# A Minibinder on a *Nocardia* Oxidoreductase

The surface that this binder covers has two faces. One is made of strands and loops and offers threonines, a valine and an exposed tryptophan. The other is a run of helix near the end of the chain, crowded with arginines, lysines and glutamates but broken by a few leucines. The target is an oxidoreductase from *Nocardia*, and the sequence shown may be one domain of it. The binder is an 88-residue minibinder. Every structure and every binding outcome below is computed by a prediction model, not measured.

Target sequence: MADWVRTHTGVEGFVEPKTTVTDVTVVLVAADGEWTRRIVGERGARRLARDLRIPVYDVGKTGYPQRMRDYDARRRIERKHALERELGED

Starting binder, the first parent sequence: SLESKRPMLRVKAKLDELFSEVGKAWGLPADYIGEVRYSDKTNSLKVVTLKVLFPAVLKVASGFDVEPTPIPGLKDDNYLLVRVRPKQ

Here is the predicted structure of the unmutated complex.
């Protein structure tokens, strides 16, 4: 996590709630909308802002930043095309 | 026969449900979280999933051979392509 923050510009963290299948996660979002998602647990989530020296938000309160949504819109098309290619190779 | 394919189709249904439930919890579309396609020819699944969810995918598909790889032709390392096949 710290290495990703160090190698990217304008990183902010967005904490996602625990689900039935995964513990609490954080999404680190850079200025250009590039992101990485990590499992941190409840205790790790509470320490993030101090440990990483970045702003950290609750995704339930703020939603995801627009730059991430824009980044994902472009990548989502590529992912779907990649999956369709893999099915065609059966 | 349909009977020999039912266990794999049950896994597909469980993975579809898993991705939907995570999407609801995070406020994201299910296909952002992951997507599952079934191949009738090979009785297998190809799954695209957020990397953080691979342990959950593995648990659902524990009765089968499970192979995670990077997605071919894509530089994004936030997702995995997971192939689920019958055991030999």
């Amino acid at each position: 996590m710290a290495d990703w923050v160090r190698t990217h510009t304008g990183v902010e963290g967005f904490v996602e709630p625990k689900t039935t299948v995964t513990d609490v996660t954080v999404v680190l979002v850079a200025a250009d909308g590039e992101w990485t998602r990590r499992i941190v647990g409840e205790r790790g989530a509470r320490r993030l802002a101090r440990d990483l020296r970045i702003p950290v938000y609750d995704v339930g309160k703020t939603g995801y930043p627009q730059r991430m949504r824009d980044y994902d819109a472009r990548r989502r098309i590529e992912r779907k095309h990649a999956l369709e290619r893999e099915l065609g190779e059966d | 026969s349909l009977e020999s394919k039912r266990p794999m189709l049950r896994v597909k249904a469980k993975l579809d449900e898993l991705f939907s439930e995570v999407g609801k919890a995070w406020g994201l579309p299910a296909d952002y979280i992951g997507e599952v396609r079934y191949s009738d020819k090979t009785n297998s699944l190809k799954v695209v999933t957020l990397k953080v969810l691979f342990p959950a995918v593995l648990k659902v598909a524990s009765g089968f051979d499970v192979e995670p790889t990077p997605i071919p032709g894509l530089k994004d390392d936030n997702y995995l392509l997971v192939r689920v096949r019958p055991k030999q």

In the starting model, binder helix 1 places Trp26 against the target's strand-and-loop face. Binder strands 1, 2 and 4 lie along the charged helix, where target Leu83 and Leu87 sit among Arg79, Lys80, Glu84 and Glu86. Each mutant below is compared with the parent sequence of that moment, and a mutation is carried forward only if it is predicted to improve on that parent.

## 1. Serine in place of Trp26

For serine in place of Trp26, the model expects binding to fall, and by a large margin. The parent sequence is kept. In helix 1, Trp26 lies against target Glu16, Pro17, Thr19, Thr22 and Arg37 and hydrogen-bonds to the backbone of Pro17. Ser26 has only slight contact with Glu16 and Tyr64. The likely reason is size: serine is too small to replace the broad aromatic surface. Binder Asp76 also loses its salt bridge with target Arg75.

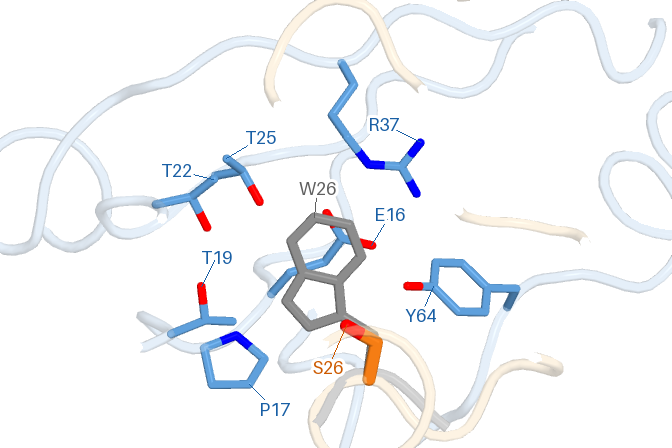
Serine (orange) in place of Trp26 (gray), with target residues including Glu16, Pro17, Thr19, Thr22 and Arg37 in blue. These views use one predicted model apiece and draw its polar contacts as dashes; a bond that most other predictions lack is treated as absent in the text.

## 2. Lysine in place of Arg37

Lysine in place of Arg37, applied to this binder, yields a predicted binder equivalent to the parent sequence, which stays. Binder Arg37, in strand 1, touches target Leu83 and Leu87 and forms a salt bridge with Glu84. Lys37 keeps the positive charge but touches only Leu87, and the salt bridge is absent from the model. That bridge may therefore contribute little to the predicted binding.

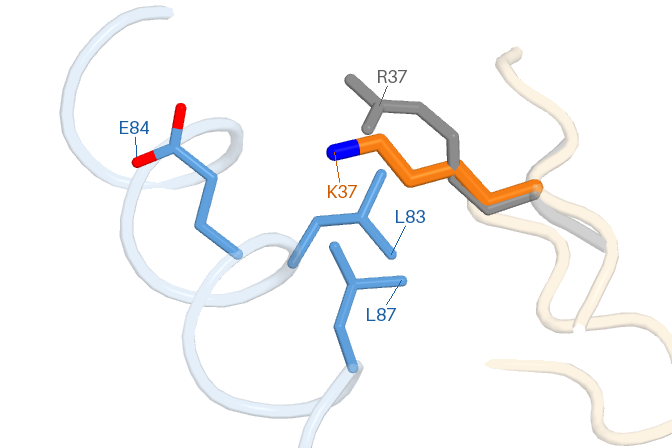
Lysine in place of binder Arg37, with target Leu83, Glu84 and Leu87.

## 3. Alanine in place of Leu53

Regarding the target, the mutant with alanine in place of Leu53 is predicted to be as good a binder as the parent sequence, which is retained. Leu53, in helix 2, rests on target Thr22; the smaller Ala53 makes only marginal contact with Val21. Elsewhere, binder Thr42 gains a hydrogen bond to target Asp90, while Lys46 loses its hydrogen bond to the backbone of Glu86. These shifts may offset one another, though the contacts cannot settle it.

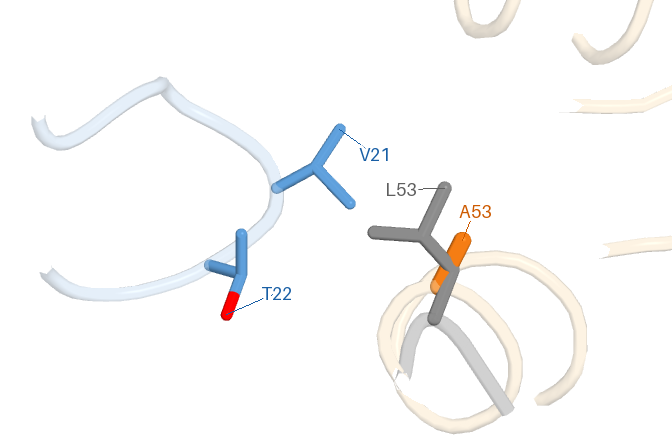
Alanine in place of Leu53, with target Val21 and Thr22.

## 4. Valine in place of Lys46

For valine in place of Lys46, the model expects binding to rise. The mutation is carried forward, and Val46 joins the parent sequence. In strand 2, Lys46 forms salt bridges with target Glu86 and Asp90, hydrogen-bonds to the backbone of Glu86 and lies against Glu86 and Leu87. Val46 gives up all the polar contacts and instead touches Leu83 and Leu87. A plausible reading is that a nonpolar side chain suits these two leucines better than a charged one, even with acidic residues close by.

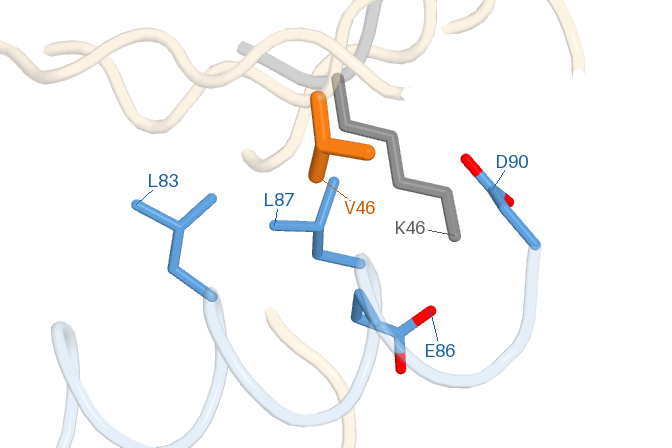
Valine in place of Lys46, with target Leu83, Glu86, Leu87 and Asp90.

## 5. Methionine in place of Val46

Methionine in place of Val46, applied to this binder, yields a predicted binder equivalent to the parent sequence, so valine remains. Val46 touches target Leu83 and Leu87; the longer Met46 keeps both and adds Glu86. Both side chains are nonpolar, which may be what matters here, with the extra reach adding nothing detectable.

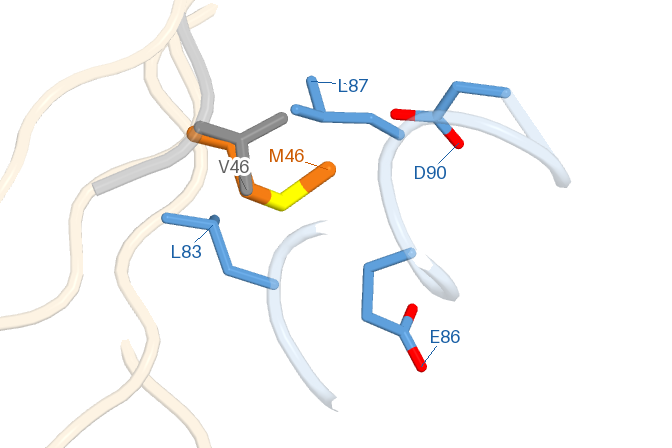
Methionine in place of Val46, with target Leu83, Glu86, Leu87 and Asp90.

## 6. Alanine in place of Gly23

Regarding the target, the mutant with alanine in place of Gly23 is predicted to be as good a binder as the parent sequence, which does not change. Position 23, in helix 1, has no steady target contact before or after the mutation, which fits the flat result. Nearby, binder Tyr32 moves from target Arg76 to Trp35 and Arg37, with no net effect in the prediction.

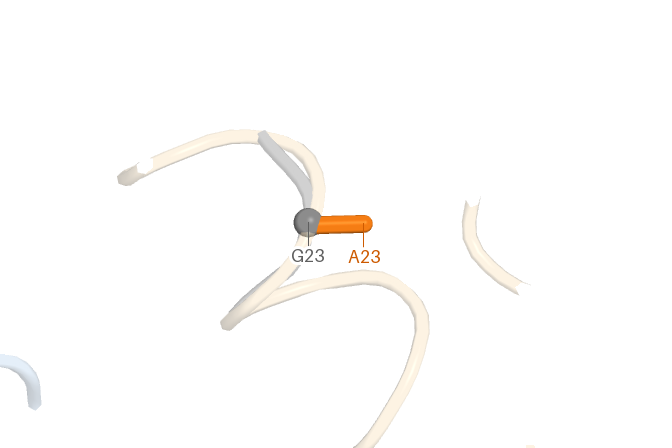
Alanine in place of Gly23, where no target residue is close enough to be drawn.

## 7. Phenylalanine in place of Tyr79

For phenylalanine in place of Tyr79, the model expects binding to rise. The mutation is carried forward, so the parent sequence now holds Val46 and Phe79. In strand 4, Tyr79 lies against target Trp35 and Arg79 and hydrogen-bonds to Arg79. Phe79 loses that hydrogen bond but keeps both contacts. The less polar ring may simply suit its place beside Trp35. Binder Ser39 and Thr42 also gain hydrogen bonds to target Asp90, so the benefit may not be wholly local.

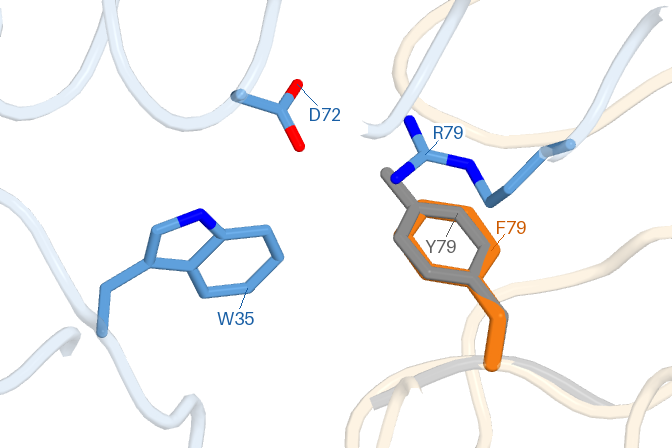
Phenylalanine in place of Tyr79, with target Trp35, Asp72 and Arg79.

## 8. Glutamate in place of Asp76

Glutamate in place of Asp76, applied to this binder, yields a predicted binder equivalent to the parent sequence, which stands. Asp76, in a loop, forms salt bridges with target Arg75 and Arg79. Glu76 keeps both and also lies against Arg79. The negative charge is the same in either residue, which probably explains why the extra length makes no difference.

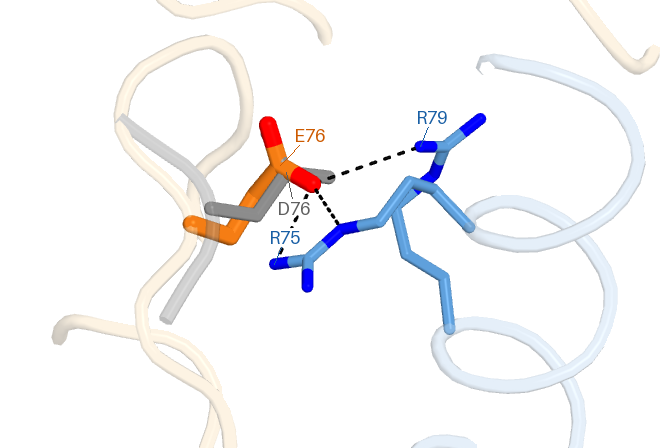
Glutamate in place of Asp76, with target Arg75 and Arg79.

## 9. Arginine in place of Lys75

Regarding the target, the mutant with arginine in place of Lys75 is predicted to be as good a binder as the parent sequence, which is kept. This loop residue meets target Arg75 through a hydrogen bond from its own backbone, and Arg75 of the binder does the same. Since the side chain makes no listed contact and its charge is unchanged, a neutral result is unsurprising.

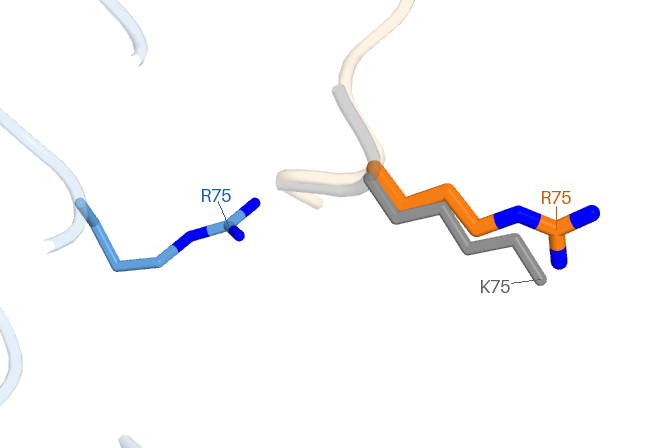
Arginine in place of binder Lys75, with target Arg75.

## 10. Threonine in place of Leu74

For threonine in place of Leu74, the model expects binding to hold, and the parent sequence stays. Leu74, in the same loop, touches target Arg75, Glu78 and Arg79. The smaller, more polar Thr74 touches only Glu78 but hydrogen-bonds to it. That new bond may make up for the lost contact, along with the loss of binder Asp76's salt bridge to target Arg75.

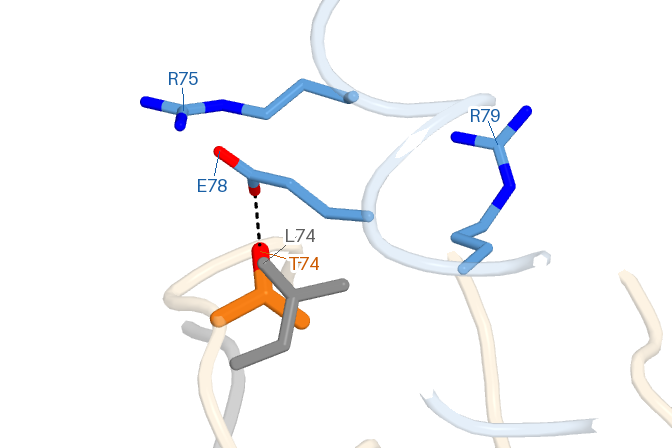
Threonine in place of Leu74, with target Arg75, Glu78 and Arg79.

## 11. Phenylalanine in place of Val52

Phenylalanine in place of Val52, applied to this binder, yields a predicted looser binder of the target. The parent sequence is retained. Val52, in helix 2, touches target Arg37 and Ile39; Phe52 keeps both and adds Thr22 and Thr25. Yet binder Trp26 and Leu53 both lose their contact with Thr22, and Asn78 loses a hydrogen bond to the backbone of Arg37. The larger ring may be crowding its neighbors, so that its own gains come at their expense.

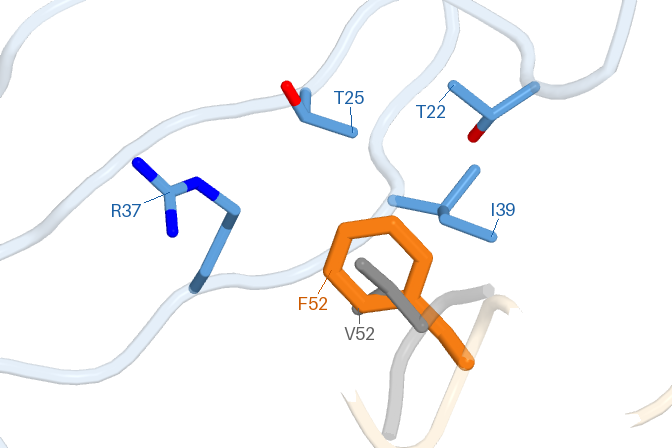
Phenylalanine in place of Val52, with target Thr22, Thr25, Arg37 and Ile39.

## 12. Isoleucine in place of Leu74

Regarding the target, the mutant with isoleucine in place of Leu74 is predicted to be as good a binder as the parent sequence, which remains. Ile74 keeps the contacts with target Glu78 and Arg79 and loses the one with Arg75. The two side chains are alike in size and polarity, so a small change is to be expected.

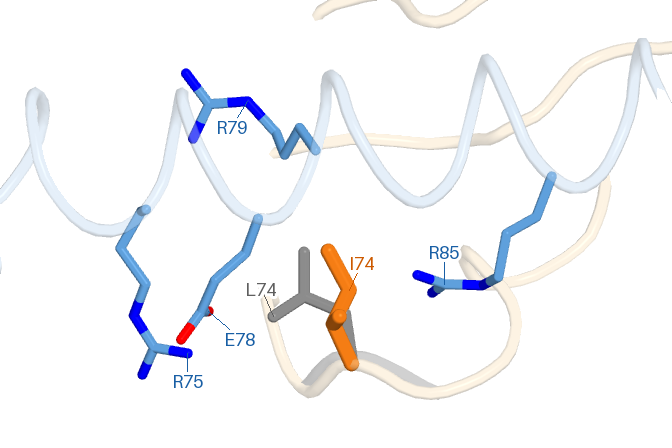
Isoleucine in place of Leu74, with target Arg75, Glu78, Arg79 and Arg85.

## 13. Arginine in place of Leu74

For arginine in place of Leu74, the model expects binding to hold, and the parent sequence is unchanged. Leu74's contacts with target Arg75, Glu78 and Arg79 all disappear, leaving a hydrogen bond from the backbone of binder Arg74 to target Arg75. Even a long, charged residue is tolerated, which suggests that this side chain counts for little.

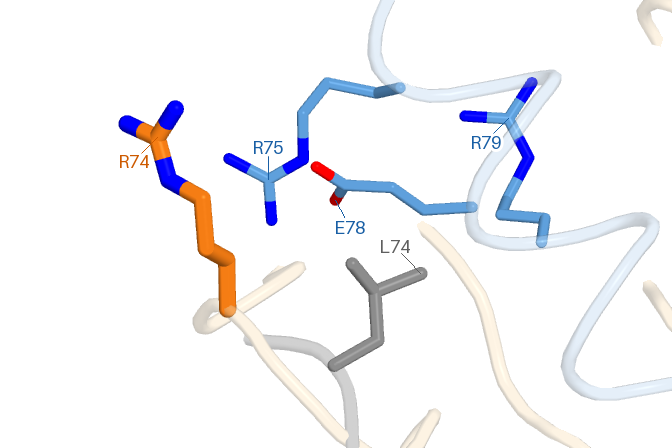
Arginine in place of Leu74, with target Arg75, Glu78 and Arg79.

## 14. Asparagine in place of Ile71

Asparagine in place of Ile71, applied to this binder, yields a predicted binder equivalent to the parent sequence, which is kept. Ile71, in a loop, touches target Arg79; the polar Asn71 has no steady target contact. Binder Asp76 loses its salt bridge with target Arg75, while Asp31 gains one with Lys80. The lone contact of Ile71 appears to be dispensable.

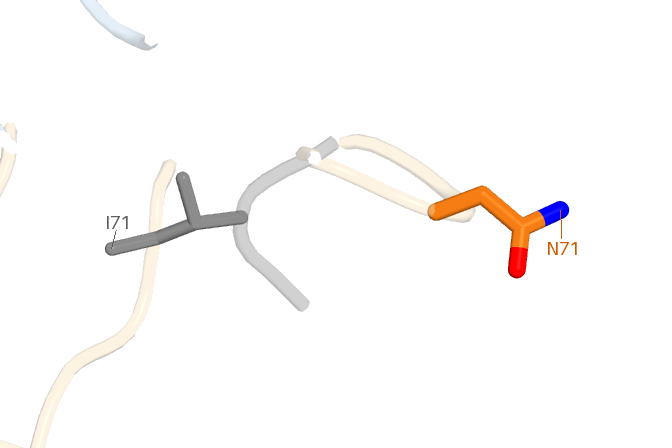
Asparagine in place of Ile71, with the old binder laid onto the new pose and no target residue close enough to be drawn.

## 15. Tyrosine in place of Leu28

Regarding the target, the mutant with tyrosine in place of Leu28 is predicted to be as good a binder as the parent sequence, which stays. Leu28, in a loop, touches only target Tyr64. Tyr28 keeps that contact, adds Met68, Arg69 and Asp72, and hydrogen-bonds to Asp72. Against these gains, Trp26 loses contact with target Thr22, and binder Arg37 comes close to the like-charged Lys80, which may cancel the benefit.

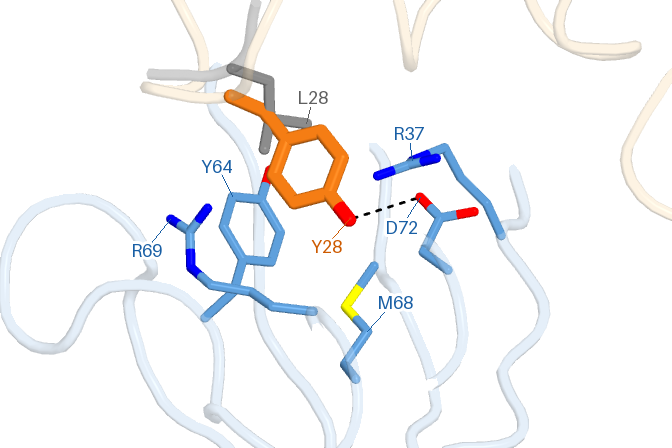
Tyrosine in place of Leu28, with target Arg37, Tyr64, Met68, Arg69 and Asp72.

## 16. Threonine in place of Val22

For threonine in place of Val22, the model expects binding to hold, and the parent sequence stands. Val22, in helix 1, makes only slight contact with target Thr19 and Val21, and Thr22 of the binder keeps just the one with Val21. With so little contact to begin with, the added polarity has little to disturb.

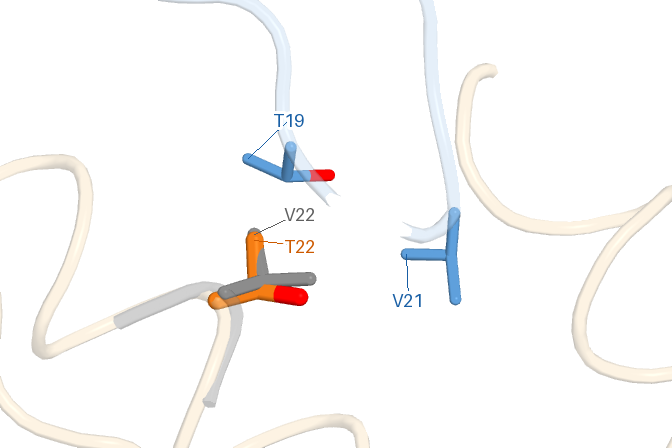
Threonine in place of binder Val22, with target Thr19 and Val21.

## The final design

The best design carries two mutations, valine in place of Lys46 and phenylalanine in place of Tyr79, and is predicted to bind better than the starting binder.

Final binder: SLESKRPMLRVKAKLDELFSEVGKAWGLPADYIGEVRYSDKTNSLVVVTLKVLFPAVLKVASGFDVEPTPIPGLKDDNFLLVRVRPKQ

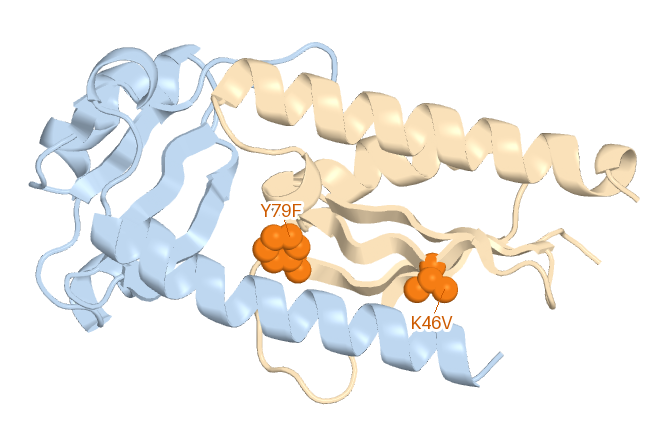
The whole final complex, with the target in pale blue, the binder in pale orange and the side chains that differ from the start as orange spheres.

## What this target wants from a binder

The predictions favor a large aromatic residue at position 26, set against the target's Pro17, Thr19 and Thr22; serine, the only replacement tried, costs the most of any mutation. Position 46 faces target Leu83 and Leu87 and favors a nonpolar side chain: valine is predicted to beat lysine, and methionine matches valine. Beside target Trp35 and Arg79, position 79 favors phenylalanine over tyrosine, though contacts that shift elsewhere leave the cause uncertain. Position 52 favors the compact valine; phenylalanine is predicted to weaken binding despite touching more of the target.

Other positions are forgiving. Position 74 accepts leucine, isoleucine, threonine or arginine, and the single replacements tried at 22, 23, 28, 37, 53, 71, 75 and 76 are also neutral. At 37, 75 and 76 the replacement keeps the charge, so reversing it remains untested. So do the salt bridges from binder Glu35 to target Lys80 and from binder Arg83 to target Glu86.

What the predictions advise against is shrinking the aromatic anchor at 26, placing a lysine over the leucines at 46, and adding bulk at 52. They also caution against counting contacts: losing salt bridges at 46 accompanies a predicted gain, while new contacts at 28 bring none.